# A Nanobody Against a Bacterial Acyltransferase, Mutant by Mutant

The target is an acyltransferase from Micrococcales, an order of bacteria; the sequence used here may be one domain of it. Acyltransferases move acyl groups from a donor molecule to an acceptor.

Target sequence: MEHRAPVFQNEGTIHFGDRAEFSGAEARSFIRAIGGAVIEVGNRSYMNSGVTLTAVERIVIGDDVKLGSFVAISDYGSHELFAGSGIVRAPVVIGNNVWIGRGSFVMPGVTIGDNSVIGAGSVVTKDIPANSVAFGSPARVTKTLPETSAPRR

The binder is a nanobody, a single antibody domain that reaches its target mainly through three loops, CDR1 to CDR3. Its residues are numbered sequentially along the chain.

Starting binder sequence: DVQLQESGGGSVQAGGSLTLSCTASGLTPDSHRMGWYRQAPGKERELIATISSIGYPYYKDSVQGRFIITRDNTGDNTKSTVTLQMNRLKPEDTAVYYCNTFDHSSRTRTWGQGTRVTVSS

Folding the sequences together gives this model.
């Protein structure tokens, strides 16, 4: 039984850049583009075991990104917060050279700026500026990184 | 409670340009994505362009390269103006354009009343 390969459900577009890599050592990842949605993952980006990417609009992940095991990224919520408020949907953008630690959750609409690091087990509910370390549930920026940590191509 | 004020729009010949503007107040800092959806007659509302609170834009493929969204935050990021510059307009861009905010920390969405854009051939 093969449990290491990712499960792809593509009703839209799923695109991976050159040398994107996956691991299924602990659990299979699930990558789902529903209803014409778009998932883009940049060059040399790595997804560890049990990663879940589920899009109903768009998830964009840049180059040289590392997603730890069991990271979950979704651009929608499953139900209304208020009667008549509508189901939550908003694009998620992960910049270049971002590391997202094991078990973290990225909420709909969040942007994580280039070169930032998200600590393990974090719940990211707000935008994280570039060159930042954020941690917690909800995640908070705790440190600023030097801009020289990730040269541009 | 988020308040939106939209401006811009109107009629233009194909190939022309228009600018839409939307000013939001009452924003929670660092948690609002802003942008535009549009709805042509007989069609569903579709996402056209958004921009995050930290300035990262997204564009629907059909408008990529023609539309430019920009954002200016003020009031310690509780007030924001977004601008959509629409260039090389085509008749299929004819629609009502709705400014929209999404607060991704409270997971709530606010819509503008809409701005009509008409592109004649």

The site on the target is a mixed surface. Strand residues E40, R58, V60 and V93 sit beside loops that run through V88 to P91, M107 to D114 and T125 to A130. Greasy patches (V88, A90, P91, P108, V110) therefore lie close to charged residues (R58, D114, K126, D127).

The starting nanobody covers this surface with all three loops. In CDR1, R33 hydrogen-bonds to the target's T111 and to the backbone of P91 and G109. In CDR2, S52, S53, I54, Y56 and Y58 spread over T111, D127, D114 and R58. In CDR3, F102 sits among V88, A90, P108 and G109, H104 reaches D127, and R109 bonds to the backbone of R89.

Everything here is computed, not measured: both the structures and the verdicts on binding come from a model's view of the interface. Each mutant is built on the current lead, which at first is the starting design.

## 1. S52->H

S52 is in CDR2. The S52->H replacement is predicted to destabilize the complex with the target, so the starting design stays in the lead. The original serine rests against the target's T111, while the model cannot settle on a reliable placement for the histidine mutant. A likely reason is size: histidine is much bulkier than serine at a close contact.

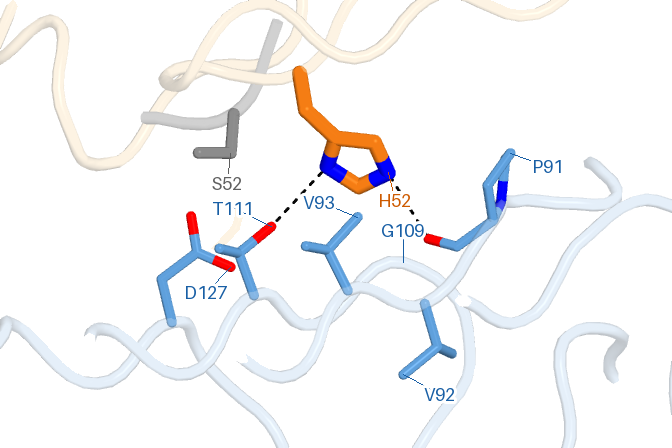
S52->H in close-up near T111 and D127 of the target, with the old side chain in gray, the new one in orange and the target's residues in blue. Here and below, any dashes link polar atoms that lie close in one sampled model; the discussion ignores those that don't recur across predictions.

## 2. D30->V, S31->R and I54->R

This mutant changes two CDR1 residues and one in CDR2. With the current lead as the baseline, the three replacements together are predicted to lower affinity, and none is kept. In the lead, the backbone of D30 bonds to the backbone of the target's D127, S31 makes only marginal contact with K126, and I54 packs against T111 and D127. The mutant has no dependable modelled pose. Putting arginine near the like-charged K126 may hurt, but the three effects can't be separated.

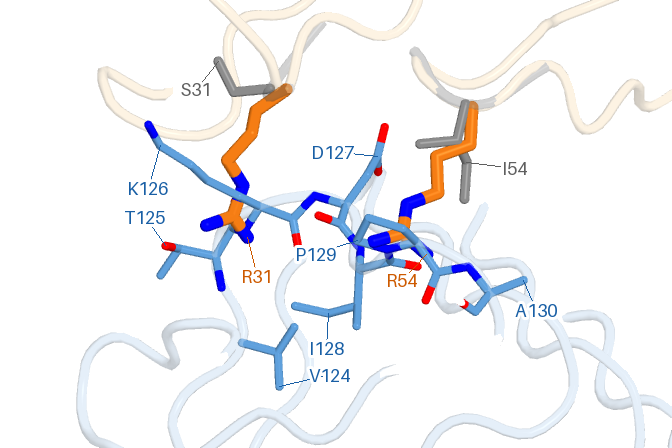
I54->R and S31->R, laid onto the earlier design's pose, near K126 and D127 of the target.

## 3. I54->S

Here I54 changes alone. The I54->S mutant is likely a looser binder than the current lead, by the model's estimate, so isoleucine stays. It packs against the target's T111 and D127, and with serine the model no longer finds a trustworthy pose. Serine is smaller and more polar, so the probable cost is lost nonpolar packing.

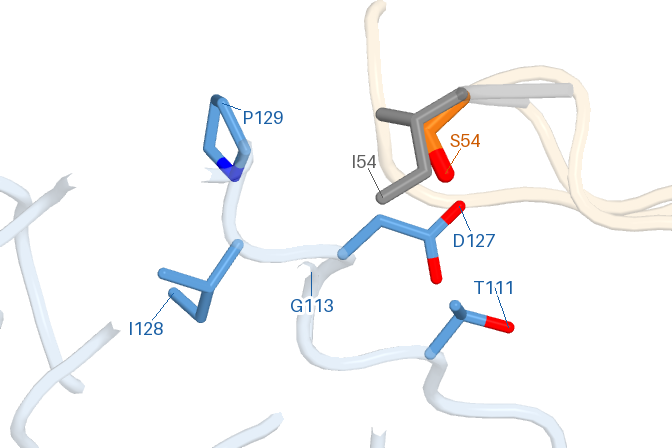
I54->S, laid onto the earlier design's pose, near T111 and D127 of the target.

## 4. Y56->F

Y56, also in CDR2, packs on the target's T111, G113 and D114. Scored against the target, Y56->F is a predicted loss in affinity, and the tyrosine stays. Its side chain also hydrogen-bonds to D114, through both that residue's backbone and its side chain. Phenylalanine keeps the ring but lacks the hydroxyl, so it cannot make those bonds. That probably explains the drop, although the mutant's own pose is too uncertain to inspect.

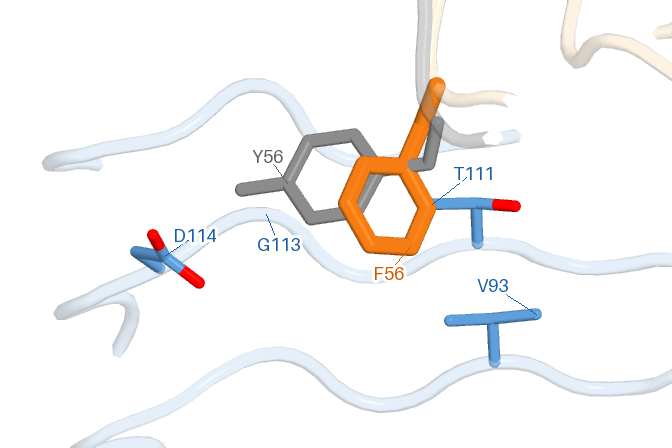
Y56->F near T111, G113 and D114 of the target.

## 5. R109->N

R109 lies near the end of CDR3. The R109->N mutant is predicted to gain affinity, and it becomes the current lead. Asparagine keeps the hydrogen bond to the backbone of the target's R89. Elsewhere, R33 gains contacts with G109 and V110, while D30 loses its backbone bond to D127 and I54 loses its packing. One plausible benefit is that the binder no longer places a positive charge beside the target's positive R89.

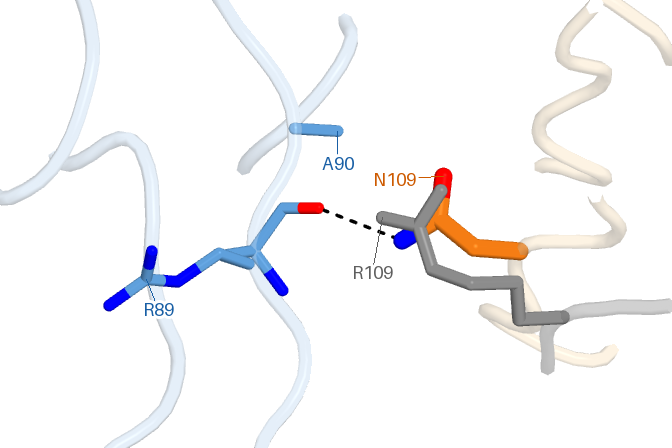
R109->N near R89 and A90 of the target.

## 6. F102->M

F102 is the CDR3 residue set among V88, A90, P108 and G109 of the target. Basically, F102->M pushes predicted binding downward, so phenylalanine is kept. Methionine still touches V88, A90 and P108 but loses G109. The whole pose also shifts, and Y37 gives up its hydrogen bond to the target's E57. Methionine is nonpolar too, so the missing aromatic ring is the likelier problem.

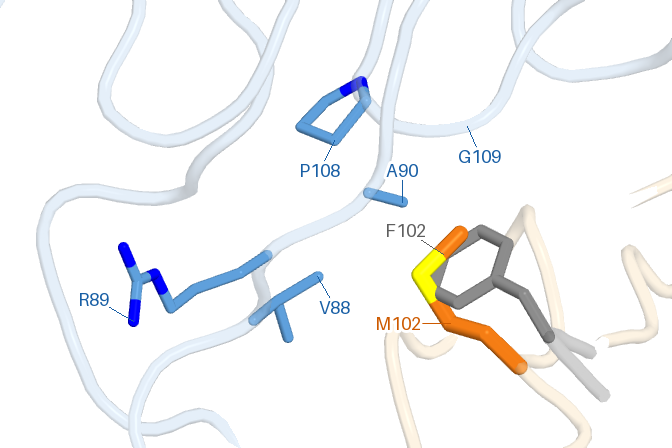
F102->M near V88, A90, P108 and G109 of the target.

## 7. S52->H, F102->Y and S106->L

This mutant combines one CDR2 replacement with two in CDR3. Together they are predicted to destabilize the complex with the target by a large margin, and the lead is unchanged. S52 packs on the target's T111 and D127, F102 fills its nonpolar patch, and S106 just grazes L81. No reliable pose emerges for the triple mutant. S52->H already looks unfavorable alone, but how the blame divides here is unknown.

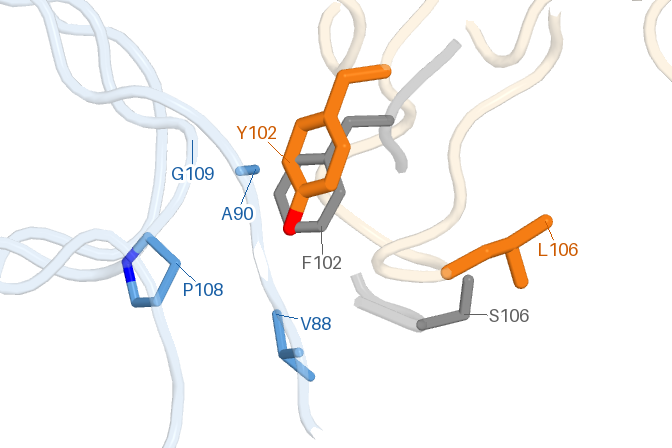
F102->Y and S106->L near V88, A90, P108 and G109 of the target.

## 8. R107->F

R107, in CDR3, packs against the target's L81 and V88. With the current lead as the baseline, R107->F is predicted to lower affinity, so the arginine remains. This is puzzling from the contacts alone: phenylalanine keeps V88 and adds M107 and P108. It does lose L81, and R33 drops its bond to the backbone of V110. Those losses may matter, but the contacts don't settle it.

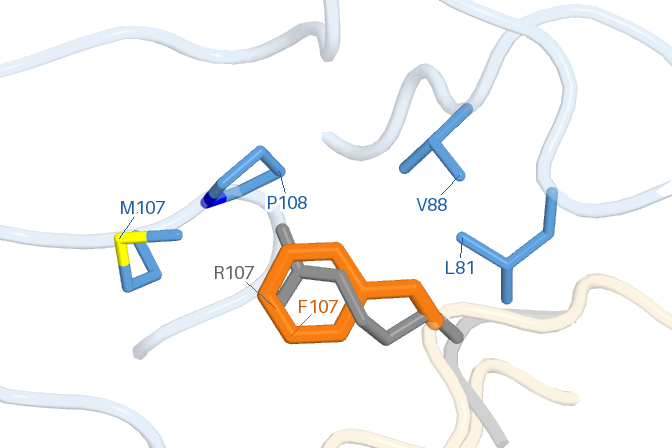
R107->F near L81, V88, M107 and P108 of the target.

## 9. H104->L

H104 packs on the target's G109, K126 and D127 and hydrogen-bonds to D127. The H104->L mutant is likely a tighter binder than the current lead, in the model's view, and takes over as lead. Leucine gives up K126 and D127 and packs on G109 and V110 instead. R107 also gains a bond to the backbone of P108, though R33 loses its bond to T111. A nonpolar side chain beside V110 is a sensible match, and it seems to outweigh the lost polar contact.

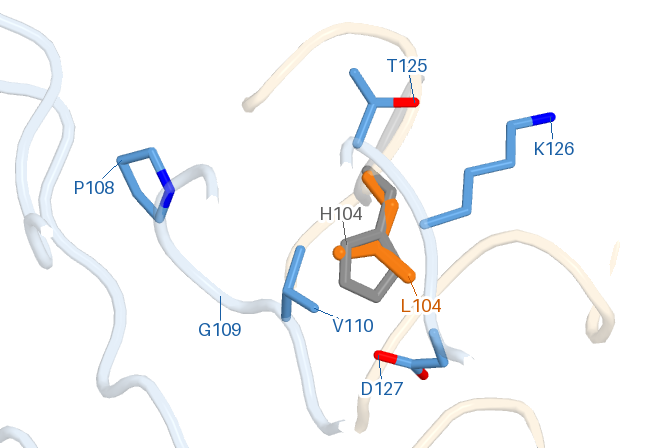
H104->L near G109, V110, K126 and D127 of the target.

## 10. S53->N

S53 in CDR2 bonds to the target's D127 twice, through its backbone and through its side chain. Scored against the target, S53->N is a predicted loss in affinity, and serine stays. The backbone bond survives in the mutant, but the side-chain bond does not. Asparagine is polar too, so its larger size may be what spoils the fit.

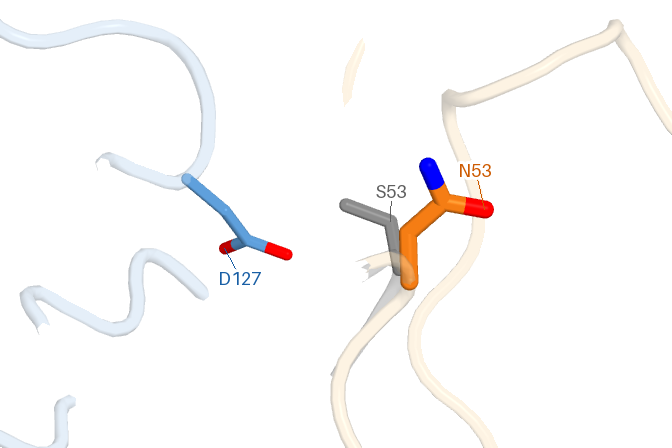
S53->N near D127 of the target.

## 11. I54->P, Y56->L and L104->R

Two CDR2 residues and one in CDR3 change at once. This triple mutant is predicted to lose a great deal of affinity, and nothing is carried forward. In the lead, I54 packs on the target's D127 and P129, Y56 bonds to D114, and L104 packs on G109 and V110. The model finds no dependable pose for the mutant. Leucine cannot make tyrosine's hydrogen bond, and arginine brings charge to a nonpolar contact, but the shares of blame are unknown.

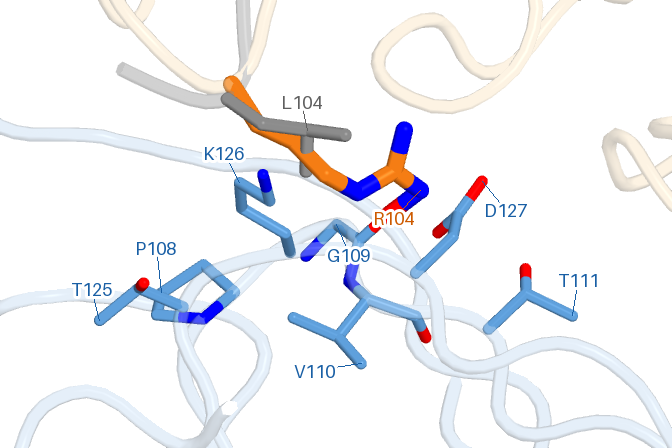
L104->R near G109, V110, K126 and D127 of the target.

## 12. T28->D, S105->D and S106->T

This mutant changes one CDR1 residue and two neighbors in CDR3. Basically, the trio pushes predicted binding upward, and all three replacements join the lead. D105 forms a salt bridge with the target's K126, which S105 only brushed. D28 makes no steady contact, and T106 merely grazes L81. Opposite charges make D105 the most natural explanation, but no mutant tests it alone.

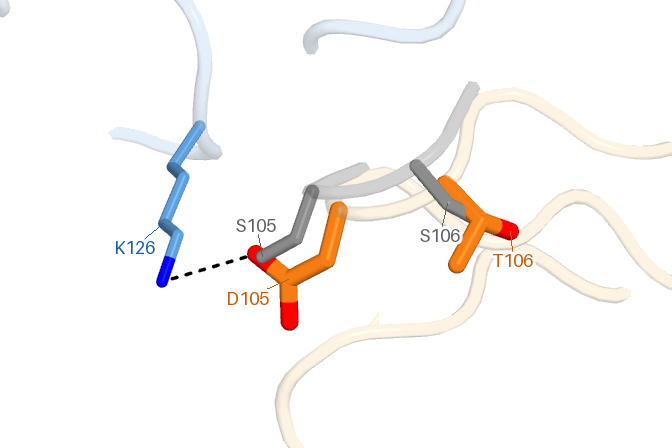
S105->D and S106->T near K126 of the target.

## 13. Y56->S

Y56 now packs on the target's V93, G95, T111, G113 and D114, and bonds to D114. The Y56->S replacement is predicted to destabilize the complex with the target, so tyrosine stays again. Serine keeps only a faint touch on T111. It still has a hydroxyl but no ring, whereas phenylalanine had the ring but no hydroxyl. Both fall short, which suggests that this spot uses both features.

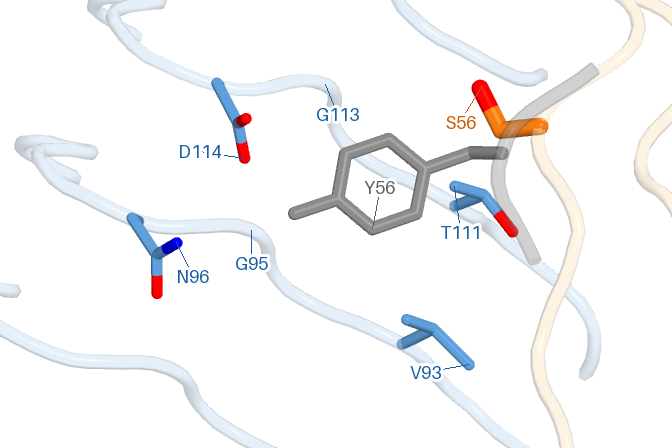
Y56->S near V93, T111, G113 and D114 of the target.

## 14. Y58->M

Y58 in CDR2 hydrogen-bonds to the target's E40 and R58 and packs on R58 and V60. With the current lead as the baseline, Y58->M is predicted to raise affinity, and the mutant becomes the lead. Methionine gives up both hydrogen bonds but packs on R58, V60, P91 and V93. The wider nonpolar contact probably compensates. I54 also regains its packing on T111.

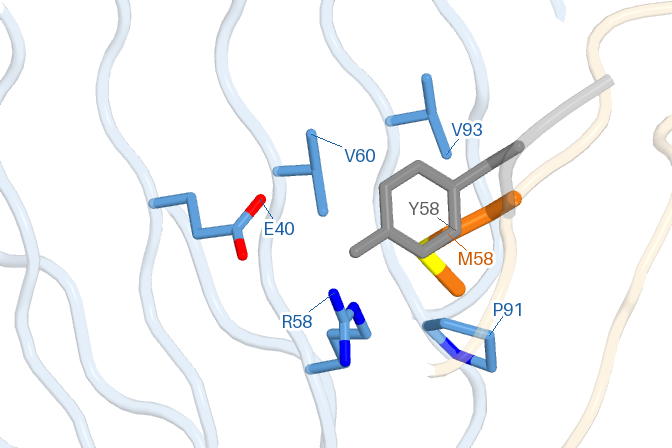
Y58->M near E40, R58, V60, P91 and V93 of the target.

## 15. F102->Y

F102 is tested alone with tyrosine. The F102->Y mutant is likely a looser binder than the current lead, by the model's reckoning, so phenylalanine stays. Tyrosine touches the same four target residues, V88, A90, P108 and G109. Nearby, though, N109 loses its bond to the backbone of R89, and L47 loses P91. The added polar hydroxyl may sit poorly in this largely nonpolar patch.

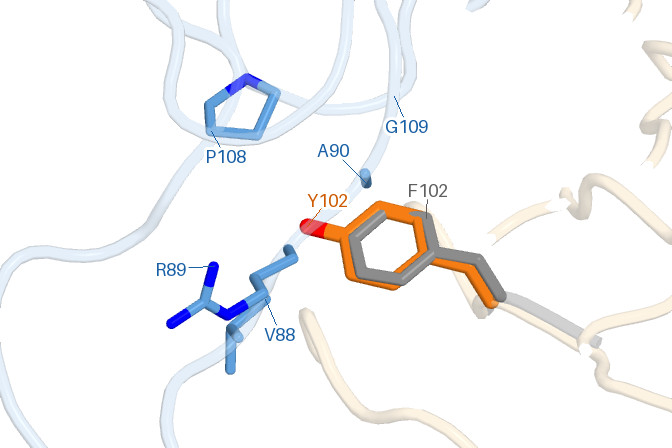
F102->Y near V88, A90, P108 and G109 of the target.

## The final design

The overall best is the Y58->M mutant, which also carries R109->N, H104->L, T28->D, S105->D and S106->T. It is predicted to bind far better than the starting design, with a confidently modelled interface.

Final binder sequence: DVQLQESGGGSVQAGGSLTLSCTASGLDPDSHRMGWYRQAPGKERELIATISSIGYPMYKDSVQGRFIITRDNTGDNTKSTVTLQMNRLKPEDTAVYYCNTFDLDTRTNTWGQGTRVTVSS

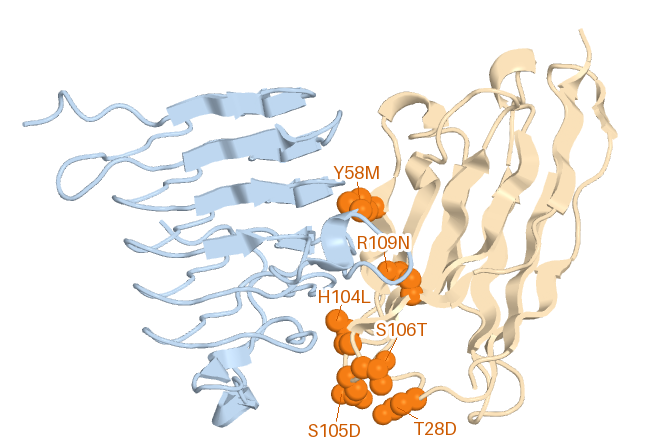
The whole final complex, with the target in pale blue, the binder in pale orange, and the side chains that differ from the start shown as orange spheres.

## What this target wants from a binder

The predictions favor a nonpolar CDR3 core. Position 102 wants phenylalanine against V88, A90, P108 and G109, since both methionine and tyrosine score worse. Position 104 prefers leucine to histidine beside G109 and V110. Arginine there appears only in a failed triple mutant, so the case against it is weaker.

In CDR2, position 56 wants tyrosine, with its ring for packing and its hydroxyl for D114. Position 54 favors a nonpolar isoleucine over serine, and position 58 favors methionine over tyrosine. Positions 52 and 53 favor small serines near T111 and D127, so bulkier side chains are best avoided.

Charge needs care at the edges. An aspartate at 105 facing K126 looks promising but was never isolated. At 109, asparagine beats arginine beside R89, while at 107 arginine beats phenylalanine for reasons the contacts leave open. Whether any of this holds for real molecules awaits experiment.